Client: Which surface does the binder cover on this target, a MarR family DNA-binding transcriptional regulator from Actinomycetes?
The target sequence is MTGTKTAGGAAGEATLVGRWRDLQERYLTTAASIERGLNSEHGLGLSDFEVLDLIAENDDPDSPCRMKDLSKISPMTQSALSRIVDRLEKSGLVTRNSCAEDRRALMVSITDQGHQLHQQAQQTHRRLLRETLGS
The starting minibinder is SEARERLERAAEEYLRALAESHGVPFEEAVRLARLIAREARRQLREGGETLAEIYESLARMLGERERGDLLLGILEAVFIVMYNFEQ

In silico complex, binder last:
């Protein structure tokens, strides 16, 4: 009754660092796969999808999504976020409007076309995650 | 060395995907990655700041530029490689 494992089974710094590097490699490989798949199937980058996904999840007529609120929940800077939203707007997926309560604040709303693309892109995203991380 | 090569190859693969999705030649994305790496190394040598603090500073600066979202993806890949193989 013997378990077979490498003789140096005690965790050392090399083993811990090796697992960390494997996780980082897996992240980069997964991100590359998702970037390519979203671009090929929908003409979206991964960052485009992540922002569209955030807007779609916060699309509430009673509590409209503000640009500054997106900045609070996104790891992106305000400039990068604004550029992605501009690209999504030019593609007809979202619109920006001034806020009635604060005319200097910009609201972001997803369009019907944006909802349709988001649903399709979400399926692609979940499939690629399963194919790269799920197993 | 083998783990380093695999991680660098994965970073290159991500860089190619980023470049393609942004309509940018891969050679330009590589040039930008080298510039980001050089600036990060300069700040490490000259500042008393941690890699995390340098990452935040560069992320803020890059987000204010014309291709902020592309540059942020490049920064992420560069820092992963640097963290593992720079000391």

Consultant: Mostly a helical face running from target W20 to N39, plus patches around D48 and R87. Binder helices 1 and 4 make most of the contacts. All structures and outcomes here are computed, with no experimental confirmation.

Client: Binder G73, in helix 4, has no steady target contact. True or false: G73R would favor binding.

Consultant: True, by prediction, so it becomes the current lead. The arginine hydrogen-bonds to target S47 and forms a salt bridge with E50, apparently spanning a gap that glycine cannot.

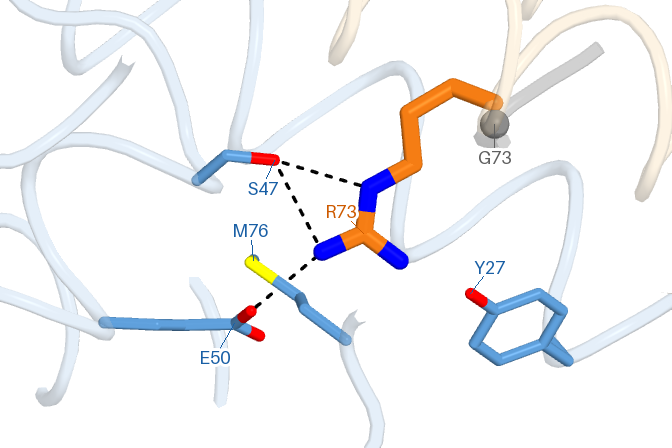
G73R near target Y27, S47, E50 and M76, with the old residue gray, the new one orange and the target's residues blue. Only one of the repeated predictions is pictured each time, with dashes for its possible hydrogen bonds; the text counts only contacts that most of the models share.

Client: Binder A17, in helix 1, rests against target A32, E35 and R36. Might A17S bind more poorly?

Consultant: Yes, poorer binding is expected. Serine hydrogen-bonds to R36 and the A32 backbone, but these bonds may not repay the cost of stripping water from its hydroxyl.

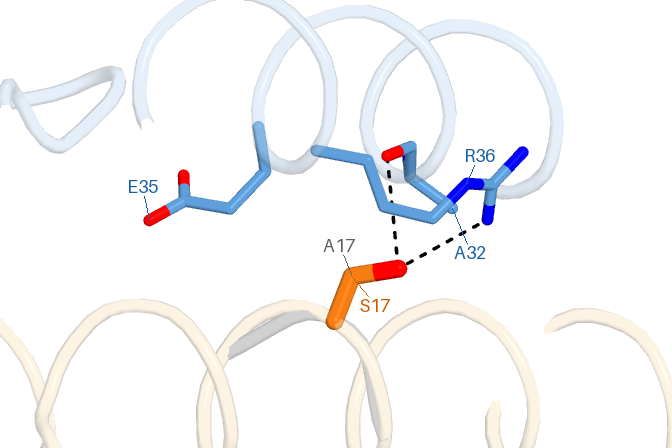
A17S beside target A32, E35 and R36.

Client: Binder R6 pairs with target D22 and E25, Y14 lies on L28, A31 and A32, and E76 hydrogen-bonds to Y27. Does combining R6D, Y14E and E76Y compromise binding?

Consultant: Yes, severely in the prediction, and no reliable complex emerges. Charge repulsion, lost aromatic packing and crowding near Y27 are all plausible, but this step cannot separate them.

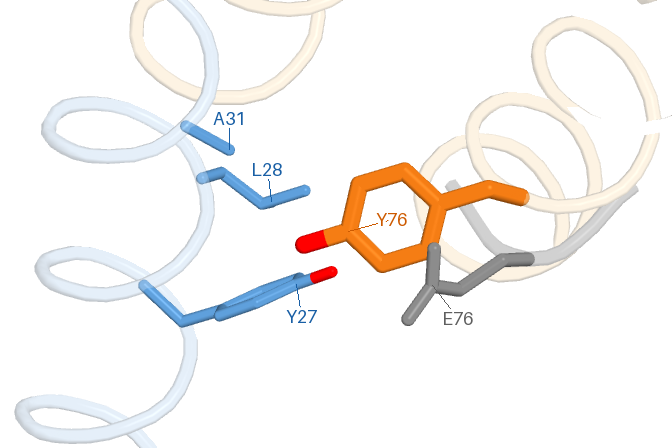
E76Y, laid onto the earlier pose, with target Y27, L28 and A31.

Client: Binder A11, in helix 1, only grazes target L28. True or false: A11M would favor binding.

Consultant: False; it is predicted to disfavor binding greatly, and the binder's placement becomes uncertain. There may be too little room for methionine.

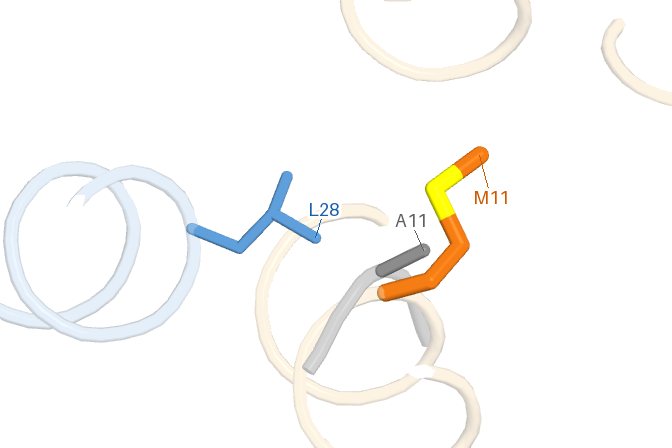
A11M near target L28.

Client: Binder N84, in helix 4, hydrogen-bonds to target R21 and Q24. Might N84E bind more poorly?

Consultant: Yes, that is the expectation. Glutamate makes a salt bridge with R21 and hydrogen bonds to W20 and Q24, but the backbone bond to R21 goes, as do binder E76's contacts with Y27. The longer side chain may unsettle the helix's fit.

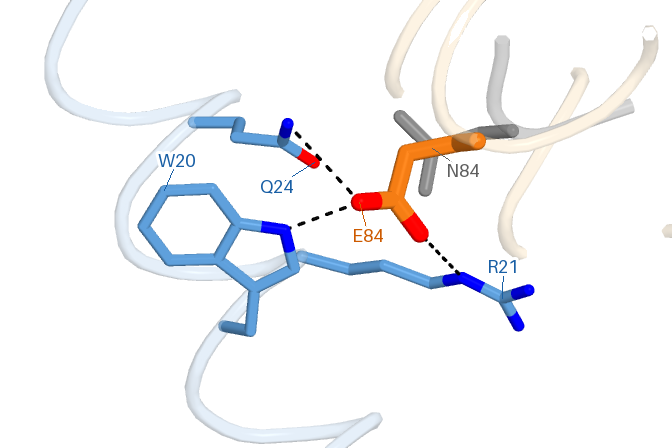
N84E with target W20, R21 and Q24.

Client: At that same asparagine, does N84K compromise binding?

Consultant: Yes, the predicted loss is large, with no trustworthy pose. Lysine is also longer, and would bring a positive charge close to target R21.

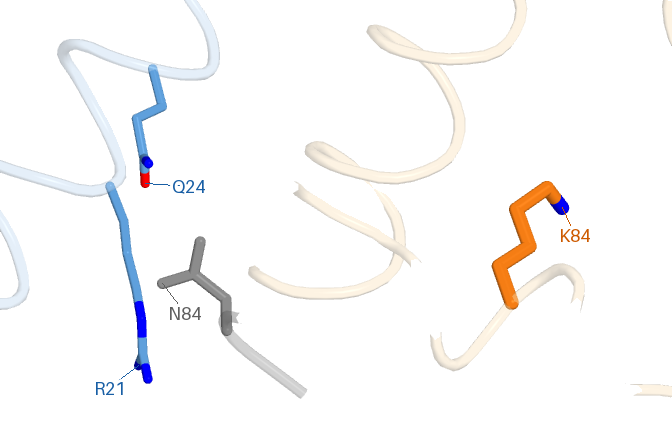
N84K, laid onto the earlier pose, with target R21 and Q24.

Client: Binder Y55, in helix 3, leans on target T77 and A80. True or false: Y55E would favor binding.

Consultant: False; binding is predicted to be far weaker, and the docking is unclear. A carboxylate probably cannot replace the ring's packing, whether against the target or within the binder.

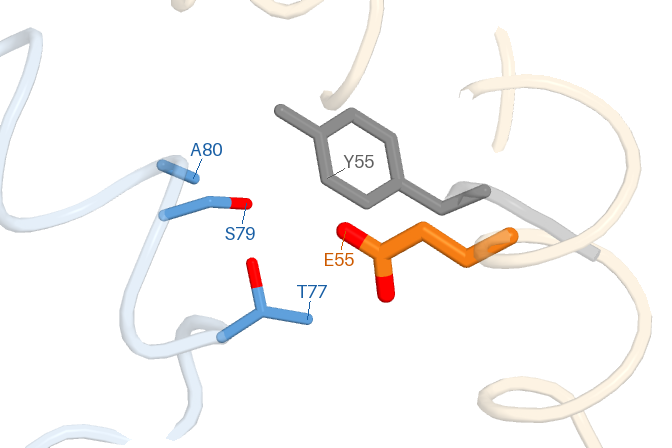
Y55E, laid onto the earlier pose, with target T77, S79 and A80.

Client: Back at the asparagine bonded to target R21 and Q24, might N84Q bind more poorly?

Consultant: Yes, poorer binding is expected, although glutamine keeps those bonds and adds packing on Q24. The contacts don't explain the loss, but every replacement here is longer than asparagine, which suggests that length matters.

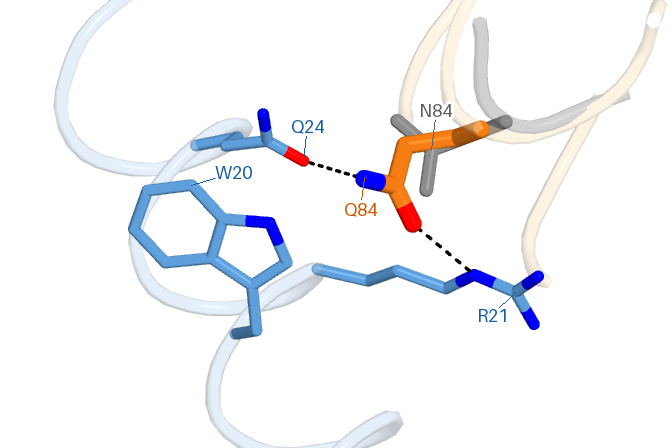
N84Q with target W20, R21 and Q24.

Client: Binder E76, in helix 4, both touches and hydrogen-bonds to target Y27. Does E76K compromise binding?

Consultant: Yes, heavily by prediction, leaving no dependable arrangement. Lysine cannot accept a hydrogen bond from the tyrosine hydroxyl, and it may repel binder R73 a turn away.

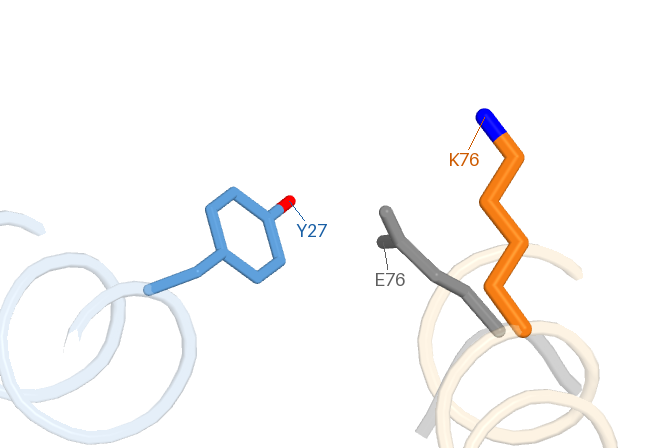
E76K, laid onto the earlier pose, with target Y27.

Client: Binder L7, in helix 1, sits against target Q24 and E25. True or false: L7K would favor binding.

Consultant: False; a steep drop is predicted, and the pose is in doubt. Despite the acidic E25 nearby, this spot seems to need nonpolar packing more than a positive charge.

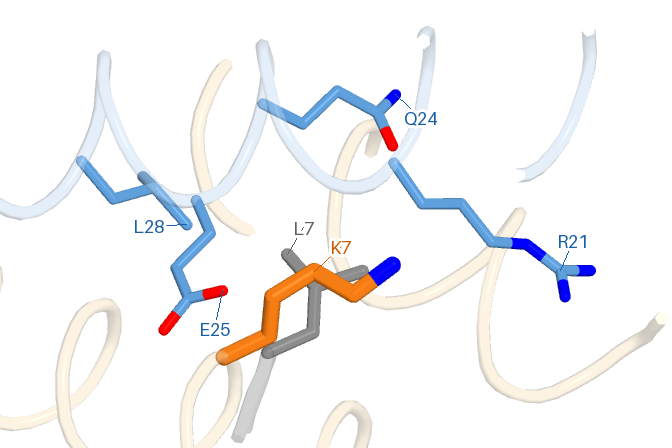
L7K with target R21, Q24, E25 and L28.

Client: Binder L15, also in helix 1, makes no lasting contact with the target. Might L15I bind more poorly?

Consultant: No; it is expected to bind far better, and it joins G73R in the current lead. Isoleucine stays off the target too, but binder E64 now hydrogen-bonds to S79 and the G63 backbone to R83, while Y55 leaves T77. Altered packing inside the binder may reposition helix 3.

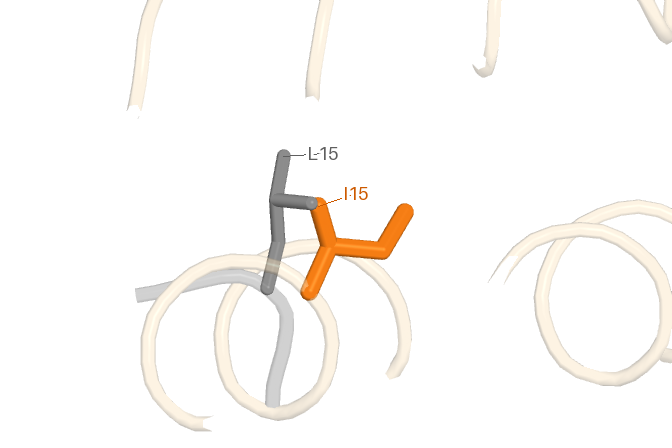
L15I, with no target residue close enough to be drawn.

Client: Given that hydrogen bond from binder E64 to target S79, does E64D compromise binding?

Consultant: Yes, in the prediction it does. The bond disappears, as does G63's to R83, while binder Y55 and E56 engage T77. The shorter side chain may fall short of S79 in this arrangement.

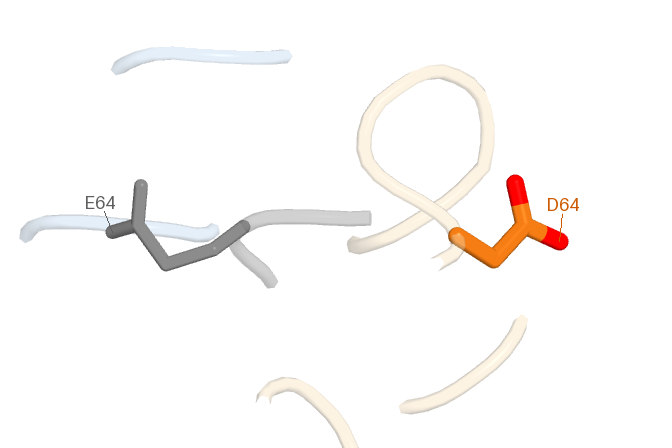
E64D, with the old binder laid onto the new pose and no target residue close enough to be drawn.

Client: Binder A10 contacts target E25 and L28, E64 bonds to S79, and the backbone of loop residue R65 bonds to R83. True or false: A10D, E64Y and R65N together would favor binding.

Consultant: False; they are predicted to disfavor it. D10 gains a hydrogen bond to T29 but leaves E25, Y64 merely brushes S79 and R83, and N65 keeps the backbone bond. Binder R6 also loses its salt bridge to D22. An aspartate near acidic E25 may be unwelcome, though no single substitution can be blamed.

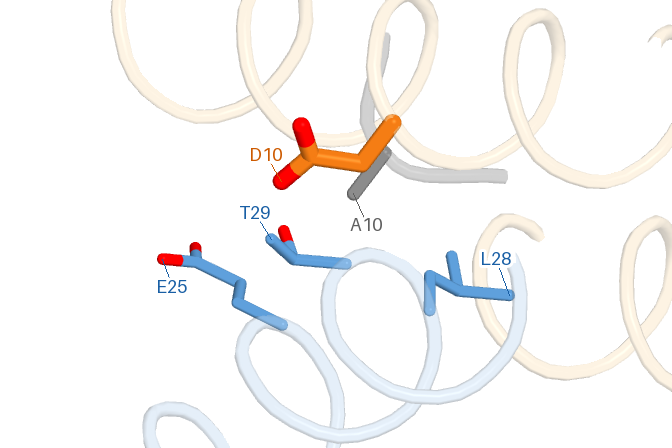
A10D with target E25, L28 and T29.

Client: Binder A11 still only skims target L28. With I15 in place, might A11M bind more poorly?

Consultant: Yes, much poorer binding is expected again. Methionine makes no more of L28 than alanine does, and binder G63 loses its bond to R83 as Y55 returns to T77. The bulk may disturb how the binder's helices pack.

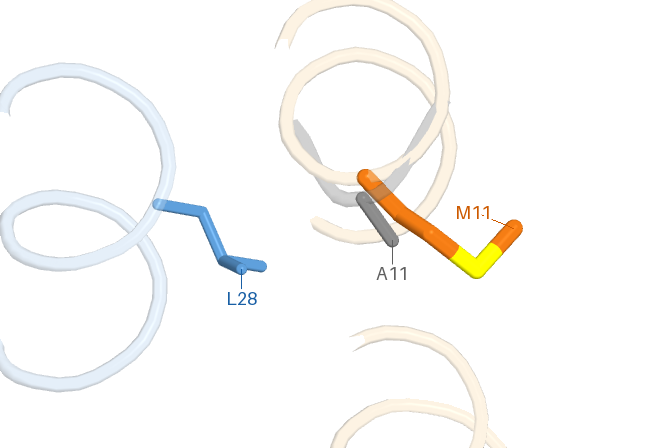
A11M beside target L28.

Client: Binder E20 lightly touches target R36 and N39, A59 grazes T77, and R73 holds S47 and E50. Does combining E20D, A59D and R73Q compromise binding?

Consultant: Yes, by a wide predicted margin. None of the new residues keeps a steady contact, the binder shifts, and its E13 loses the salt bridge to R36. Giving up R73's bonds probably contributes, but the other substitutions could too.

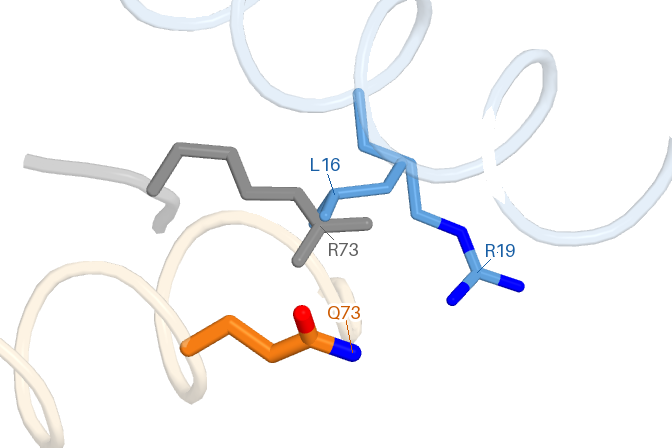
R73Q, with the old binder laid onto the new pose, and target L16 and R19.

Client: Binder A52 in helix 3 and L75 in helix 4 have no regular target contact, while E64 bonds to S79. True or false: A52P, E64D and L75Q together would favor binding.

Consultant: True, as predicted, so all three enter the current lead. P52 and Q75 stay off the target, and this time D64 does hydrogen-bond to S79. Since E64D alone is unfavorable, its companions may adjust the binder so that aspartate reaches, but neither can be credited individually.

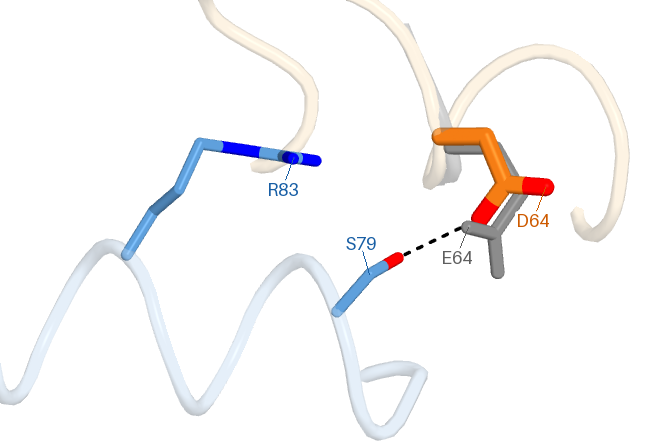
E64D with target S79 and R83.

Client: Which design comes out best overall?

Consultant: That one, carrying L15I, A52P, E64D, G73R and L75Q. It has a confidently modelled interface and is predicted to bind far better than the start.
Its sequence is SEARERLERAAEEYIRALAESHGVPFEEAVRLARLIAREARRQLREGGETLPEIYESLARMLGDRERGDLLLRIQEAVFIVMYNFEQ

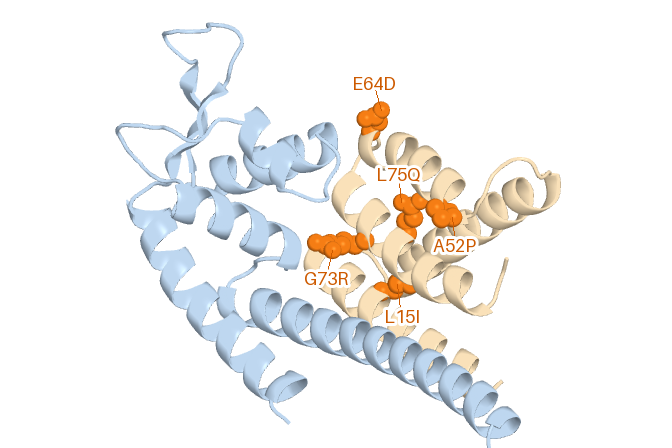
The final complex, with the target pale blue, the binder pale orange and the side chains that differ from the start as orange spheres.

Client: So what does this target want from a binder?

Consultant: On binder helix 1, the predictions favor nonpolar packing along target Q24 to R36: leucine at 7, small alanines at 11 and 17, and the retained A10 and Y14. Binder R6 and E13 flank these with salt bridges to target D22, E25 and R36.

On helix 4, they favor a long, positive arginine at 73 for target S47 and E50, a hydrogen-bond acceptor at 76 for Y27, and a short amide at 84 for R21 and Q24. Binder D69 pairs with R87, and I80 covers Y27 and L28. Binder residues 63 to 65 add hydrogen bonds to S79 and R83, apparently helped from a distance by isoleucine at 15.

The predictions argue against methionine at 11, serine at 17, lysine at 7 or 76, glutamate at 55, longer side chains at 84, and shortening E64 on its own.